Side-chain changes in a minibinder against a Sphingomonas PRC-barrel protein

The site on this PRC-barrel domain-containing protein from Sphingomonas posed a problem of mixed chemistry. Acidic and basic side chains lay close together on its strands and loops, alongside a glycine-rich loop bearing hydrophobic residues. A binder had to accommodate both signs of charge and compensate for the water it displaced from polar groups.

Target sequence: MNTSVDSPNPMIASDRVEGTAVYNRNGDRLGTVERFMVDKVSGQAEYAVLAFGGLFGIGHRHYPLPWNALTFDPDKGGYVVDVTQEQIEGAPGYDAEGGDEPSYDREYRERLDAYYTFPPI

Starting design, a helical minibinder of 64 residues: SLESEKRRLEKAMDRDEQALIRLRRSGDRNSPAGKARIARLEAALVRLGKRLRAVEEELRRRRQ

Co-folded model of the target and the binder:
């Protein structure tokens, strides 16, 4: 129930996507969307970059998630993914400290897409 | 209640994460003051995350 919102808005400003919380199916908070990756030519958002894993460690890890792995939940005011914290920790990710963000070349994108297409059960 | 504590922690983490993202993108991020603010937010998020994870684990236990 979102009675404080006059009507559902299907659009979100890019800087508001950034900082939106991400949860698992159990309602556990995994982290936040730090940014999203847009194809330079098509303009389509391809990945959401989850800031996750920095709770107990040095620096913060970033985990790109395919955009279609996210479902917006208006009751939570955030996104839900069907993965566990352990599954995200095993995914292709990178440390957030300086210059470590990978190129999103074909090989990296194929690893990301395959990881999240394979059922983790 | 554990559910109200979870919500309170989530709100605090949302605010601090949003501030951290903005600071890391700002032109001030590499100044001494900017670096100090970033470090303080990171430390706060570590503390909040530990507390939140404990609450989440206990709620999961009860849902079993």
């Amino acid at each position: 129930m979102n009675t404080s919102v006059d009507s559902p808005n299907p659009m979100i400003a890019s800087d508001r996507v950034e900082g939106t919380a991400v949860y698992n199916r159990n309602g556990d908070r995994l982290g936040t969307v730090e940014r999203f990756m847009v194809d330079k030519v098509s303009g389509q958002a391809e990945y959401a970059v989850l800031a996750f894993g920095g709770l107990f460690g040095i620096g913060h890890r970033h985990y790109p998630l395919p955009w279609n792995a996210l479902t917006f939940d208006p009751d939570k005011g955030g996104y839900v993914v069907d993965v566990t914290q352990e599954q995200i920790e095993g995914a292709p990710g990178y440390d957030a400290e300086g210059g470590d963000e990978p190129s999103y070349d074909r090989e990296y994108r194929e690893r990301l897409d395959a990881y999240y297409t394979f059922p983790p059960i | 209640s554990l559910e109200s504590e979870k919500r309170r922690l989530e709100k605090a983490m949302d605010r601090d994460e949003q501030a951290l993202i903005r600071l890391r993108r700002s032109g001030d991020r590499n100044s001494p003051a900017g670096k100090a603010r970033i470090a303080r937010l990171e430390a706060a998020l570590v503390r909040l995350g530990k507390r939140l994870r404990a609450v989440e684990e206990e709620l999961r236990r009860r849902r079993q």

All structures and effects were computed rather than measured, each effect coming from a comparison of predicted interfaces. Every variant was made from, and judged against, the best design up to that point, termed the reference.

1. E42→R + V46→T changed helix 2 of the starting design, which had no reliable placement on the target and thus no assignable contacts. The pair was predicted to improve binding and became the reference. R42 formed a hydrogen bond to target H60 and a salt bridge with target E97, while T46 grazed target G54. The charge reversal plausibly helped to anchor the helix, although neither change was tested alone.

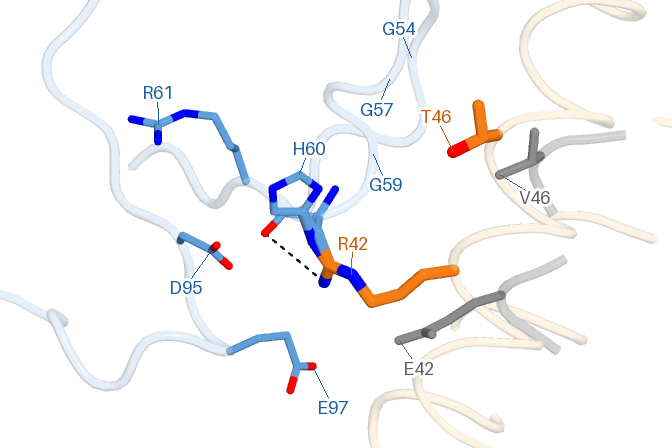
E42→R + V46→T near target G54, H60 and E97, with old side chains in gray, new ones in orange and target residues in blue. Only one of the repeated predictions is pictured each time, with dashes for its possible hydrogen bonds; a bond that most other predictions lack is treated as absent in the text.

2. Q18→R replaced a helix 1 glutamine that rested against target G19. The modelled interface improved, and the change was carried forward. R18 kept that packing and added hydrogen bonds to the backbone of target E18 and G19. Arginine's length and multiple donor groups probably brought backbone carbonyls within reach.

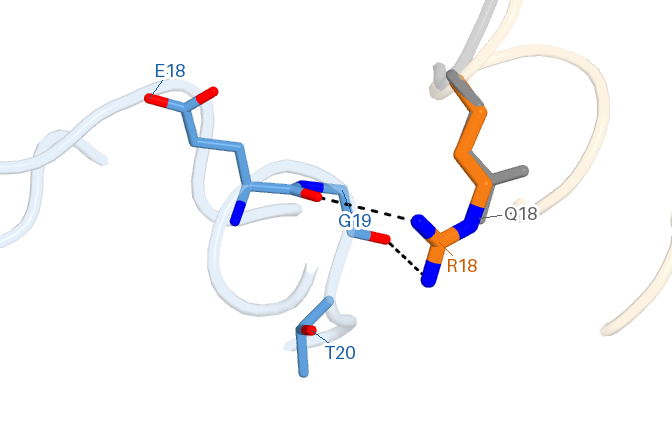
Q18→R beside target E18, G19 and T20.

3. G49→N added a side chain in helix 2, where glycine had only brushed target F56 and G57. The change was predicted to be neutral and was not kept. N49 hydrogen-bonded to the backbone of target G54 and binder M13 settled against target R29, but binder K50 lost its packing with target F56. These gains and losses may have cancelled.

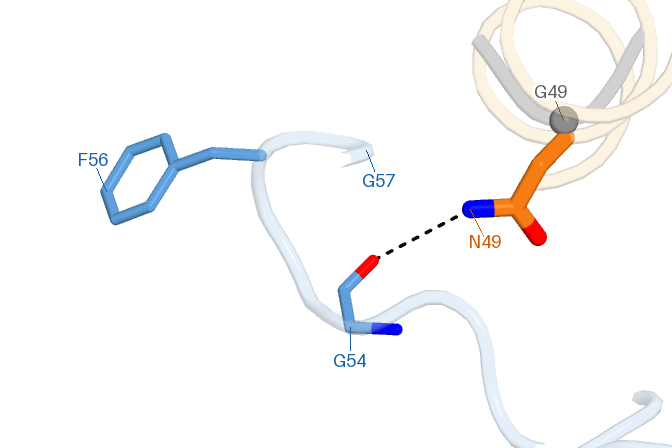
G49→N with target G54, F56 and G57.

4. K50→R + R53→G altered two helix 2 residues: K50 had packed against target F56, and R53 had hydrogen-bonded to target Q85. The variant was predicted to impair binding severely and was discarded. No reliable bound arrangement emerged. Glycine removes the hydrogen-bonding side chain and tends to destabilize helices, making it a likely cause, but K50→R could also have contributed.

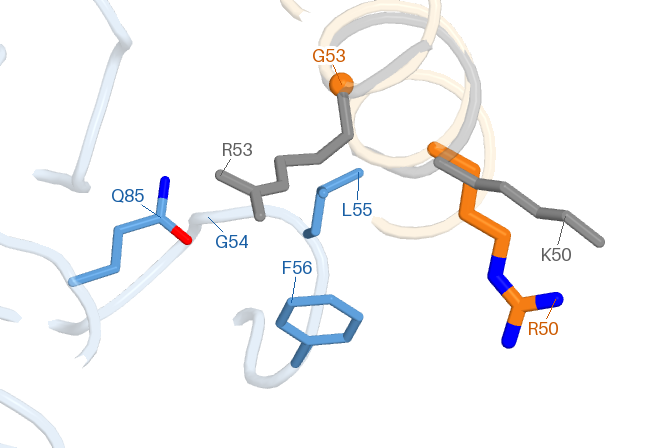
K50→R + R53→G with target G54, L55, F56 and Q85.

5. M13→L + T46→D changed both helices. M13 had lightly touched target R29 and G57, and T46 lay against target F56 in the current reference. The modelled interface held about level, so the reference stood. L13 packed against target R29, D46 only skimmed target G54, and binder K50 lost its packing with target F56. Closer contact on helix 1 may have offset looser contact with the glycine-rich loop.

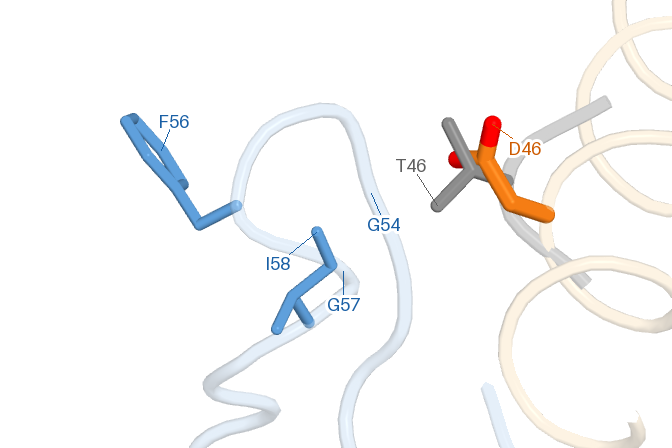
T46→D near target G54, F56, G57 and I58.

6. R18→M + R42→A removed an arginine from each helix. R18 had bonded to the backbone of target E18 and G19, and R42 had engaged target H60 and E97. The combination was predicted to be strongly deleterious and was dropped. Only marginal contacts remained at these positions, M18 with target E18 and G19, and A42 with target I58. Neither side chain can donate a hydrogen bond or pair with an acid, which probably explained the joint loss.

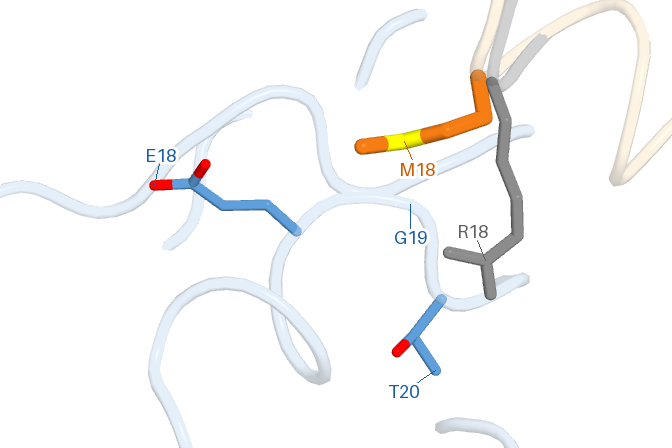
R18→M alongside target E18, G19 and T20.

7. R18→P replaced only the helix 1 arginine that bonded to the backbone of target E18 and G19. The modelled interface deteriorated sharply, and R18 was retained. P18 still packed against target G19, and binder E17 gained a salt bridge with target R29 and a hydrogen bond to target T32. These apparently could not make up for the lost backbone bonds and the strain that proline puts on a helix.

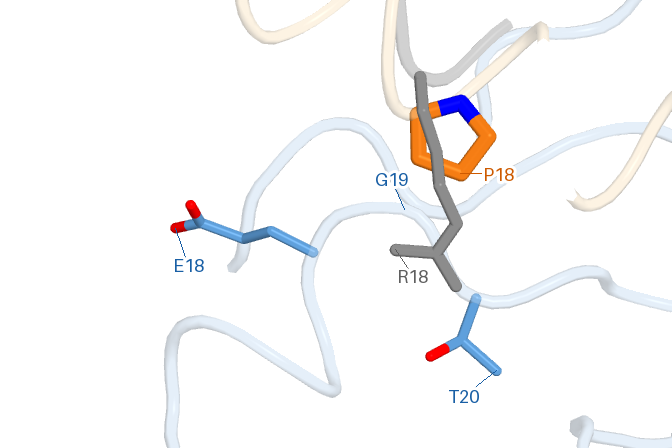
R18→P with target E18, G19 and T20.

8. E10→N + L45→E changed two lightly engaged residues, E10 on helix 1 near target Y23, G27 and R29, and L45 on helix 2 near target F56 and G57. The pair was predicted to be neutral and was not adopted. N10 packed against target Y23 and hydrogen-bonded to target R29, E45 bonded to target H60, and binder M13 gained packing with target R29 and L55. However, binder R24 lost its salt bridge with target E97, and binder K50 its packing with target F56. Contacts seemed to have been redistributed without net benefit.

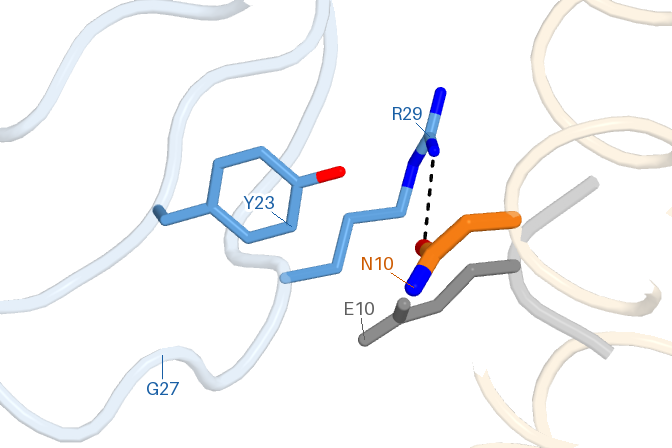
E10→N near target Y23, G27 and R29.

9. R25→W replaced a helix 1 arginine that formed salt bridges with target E18 and E34 and bonded to the latter's backbone, while lying near the like charge of target R35. The change was predicted to impair binding greatly and was rejected. The binder could no longer be placed with confidence. Pairing with the acids probably mattered more than any relief from repulsion.

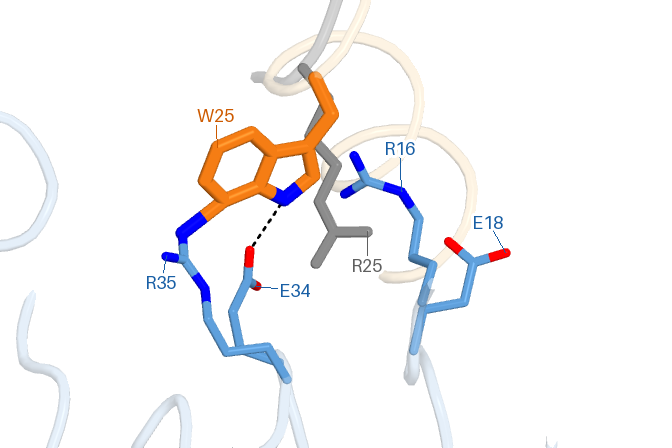
R25→W among target R16, E18, E34 and R35.

10. I38→Y + E56→A altered opposite ends of helix 2. I38 had grazed target E97, while E56 had bonded to the backbone of target R29 and lain against target D28 despite their shared charge. The variant was predicted to be highly deleterious and was set aside. It had no dependable docking position. Either tyrosine's bulk or the lost backbone bond could have been responsible.

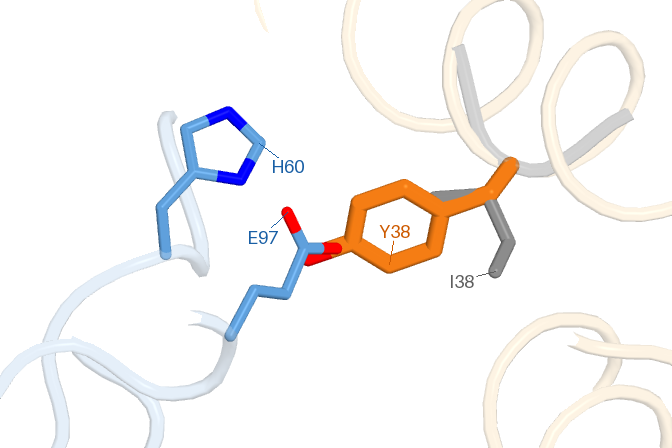
I38→Y near target H60 and E97, with the variant laid onto the earlier design's pose.

11. R25→F put a smaller aromatic ring than tryptophan in place of the arginine bridging target E18 and E34. The modelled interface deteriorated markedly, so R25 stayed. Again no trustworthy complex was obtained. Together, the two single changes suggested that ring packing could not substitute for positive charge and hydrogen bonding at this acidic patch.

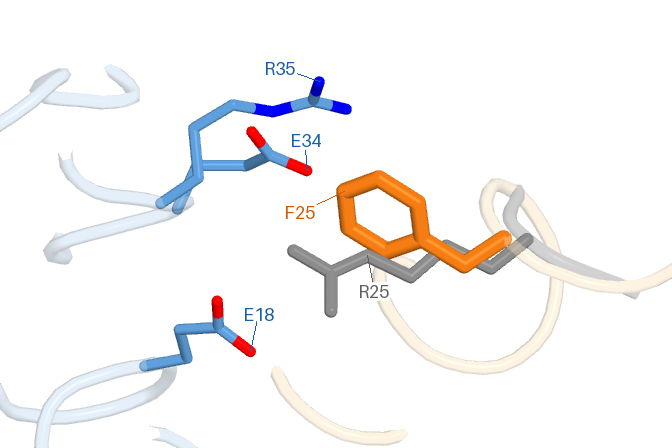
R25→F near target E18, E34 and R35, superimposed on the earlier design's pose.

12. E10→R + R42→Q reversed a helix 1 charge at the edge of target Y23, G27 and R29, and neutralized the helix 2 partner of target H60 and E97. The pair was predicted to impair binding heavily and was not kept. The binder's position became uncertain. R10 may have repelled target R29, and Q42 could not supply a salt bridge, but the two effects were not separated.

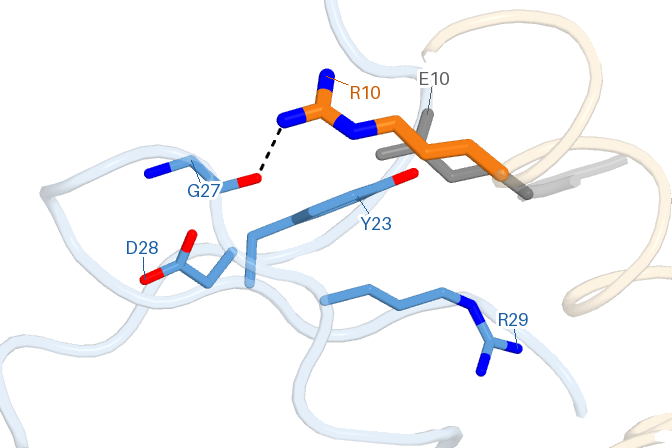
E10→R with target Y23, G27, D28 and R29.

13. M13→L + G49→N combined two changes seen earlier. M13 on helix 1 had made slight contact with target R29 and G57, and G49 on helix 2 with target F56 and G57. The combination was predicted to be beneficial and became the reference. L13 packed against target R29, and N49 against target G53 and G57. Binder K50 shifted from target F56 to G57, and binder R24 lost its salt bridge with target E97. Because G49→N alone had been neutral, leucine appeared to help in its presence, perhaps by letting the two helices seat more closely on the target.

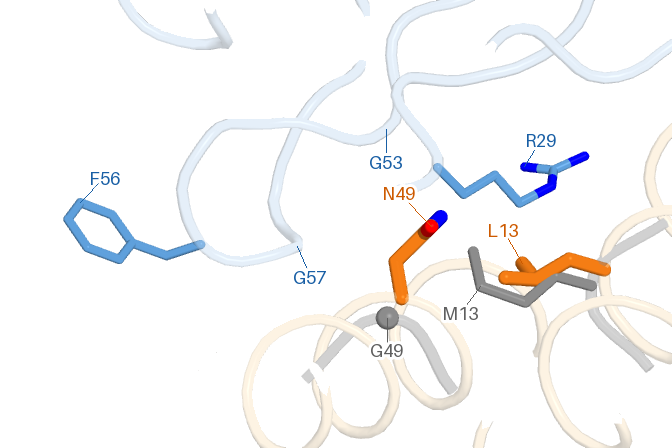
M13→L + G49→N with target R29, G53, F56 and G57.

14. E10→P + L52→F changed one residue on each helix, both of which now packed against target R29. The modelled interface deteriorated severely, and the reference was unchanged. No convincing bound structure was found. Proline may have distorted helix 1, or phenylalanine may have crowded target R29.

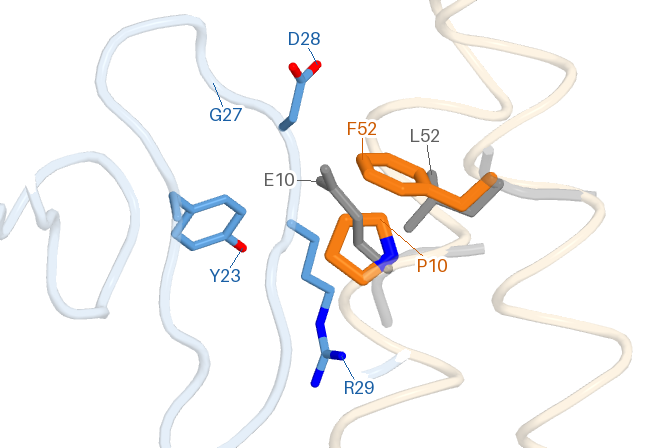
E10→P + L52→F near target Y23, G27, D28 and R29, overlaid on the earlier design's pose.

15. R24→S shortened a helix 1 residue that only brushed target H62 and A96. The change was predicted to be strongly deleterious and was discarded. The binder had no reliable placement, a result that such slight contacts did not explain. Serine's lower helix propensity or a loss of longer-range attraction may have played a part.

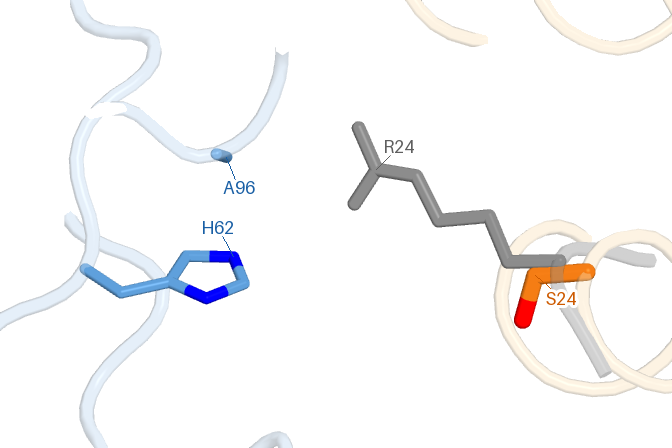
R24→S near target H62 and A96, laid onto the earlier design's pose.

16. I21→P + L52→N replaced two aliphatic residues, I21 on helix 1 against target E34 and L52 on helix 2 against target R29. The variant was predicted to impair binding greatly and was dropped. Its contacts could not be assigned with confidence. A proline within the helix and a loss of nonpolar packing were both plausible causes.

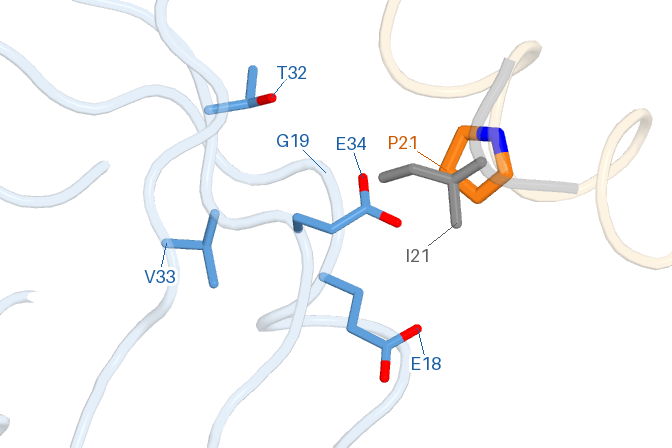
I21→P with target E18, G19, T32, V33 and E34.

17. I21→E + R42→Q changed the helix 1 residue resting on target E34 and the helix 2 arginine engaging target H60 and E97. The modelled interface deteriorated steeply, and neither change was retained. No well-defined complex resulted. E21 would have placed an acid beside target E34, although R42→Q, shared with variant 12, might have accounted for both results.

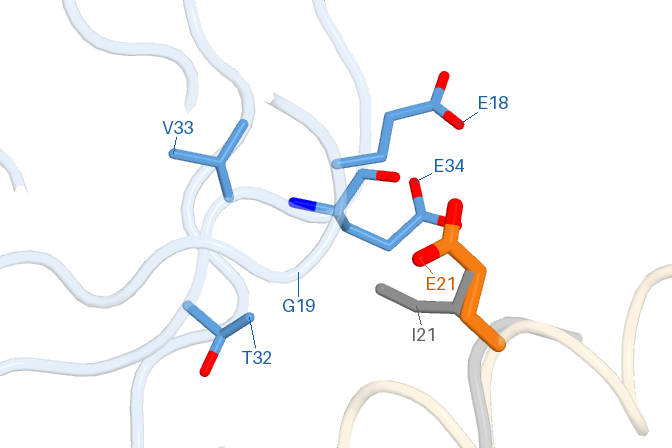
I21→E near target E18, T32 and E34, superimposed on the earlier design's pose.

18. N49→H + E56→V altered helix 2, where N49 had packed against target G53 and G57, and E56 had touched target D28 and bonded to the backbone of target R29. The pair was predicted to be highly deleterious and was rejected. The binding arrangement was left unresolved. Histidine may have fitted the loop poorly, while the loss of E56, as in variant 10, offered another explanation.

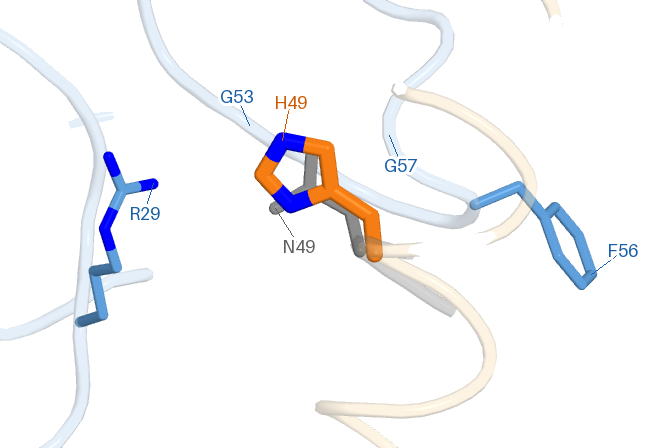
N49→H with target R29, G53, F56 and G57.

The best design overall was variant 13, which carried M13→L + Q18→R + E42→R + V46→T + G49→N relative to the start. Together these changes were predicted to improve binding greatly, and the interface was modelled with confidence.

Final sequence: SLESEKRRLEKALDRDERALIRLRRSGDRNSPAGKARIARLRAALTRLNKRLRAVEEELRRRRQ

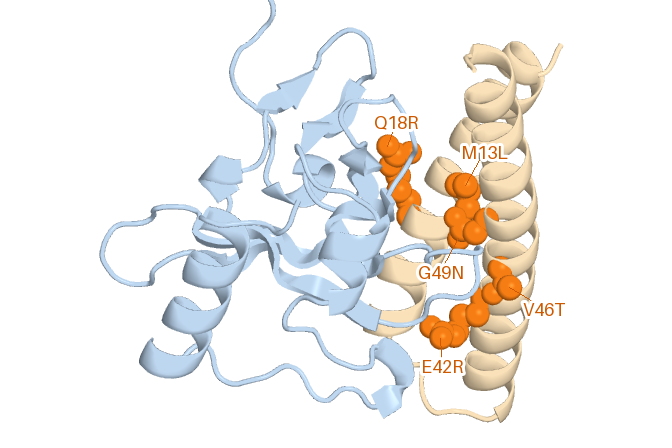
The whole final complex, with the target in pale blue, the binder in pale orange and side chains that differ from the start as orange spheres.

The predictions favored arginine at three binder positions: 25 against target E18 and E34, 42 against target H60 and E97, and 18 beside the backbone around target G19, although R18 showed only packing in the final model. Single changes supported positions 18 and 25, whereas position 42 was only changed in pairs. Arginine was also preferred to serine at position 24, for reasons the contacts left unclear.

Around target R29, the favored binder supplied packing from E10, L13 and L52, a salt bridge from D14, and hydrogen bonds to the target backbone from R53 and E56. It set the aliphatic I21 against target E34 and paired its own R60 with target D28. At the glycine-rich loop it presented K50 and the compact, polar N49, the latter being part of a predicted gain only alongside L13. The predictions disfavored aromatic residues at position 25 and every variant that put proline or glycine into a helix or removed binder R18, R42, I21, L52 or E56, though much of that evidence came from paired changes. Additional hydrogen bonds did not by themselves ensure a better modelled interface.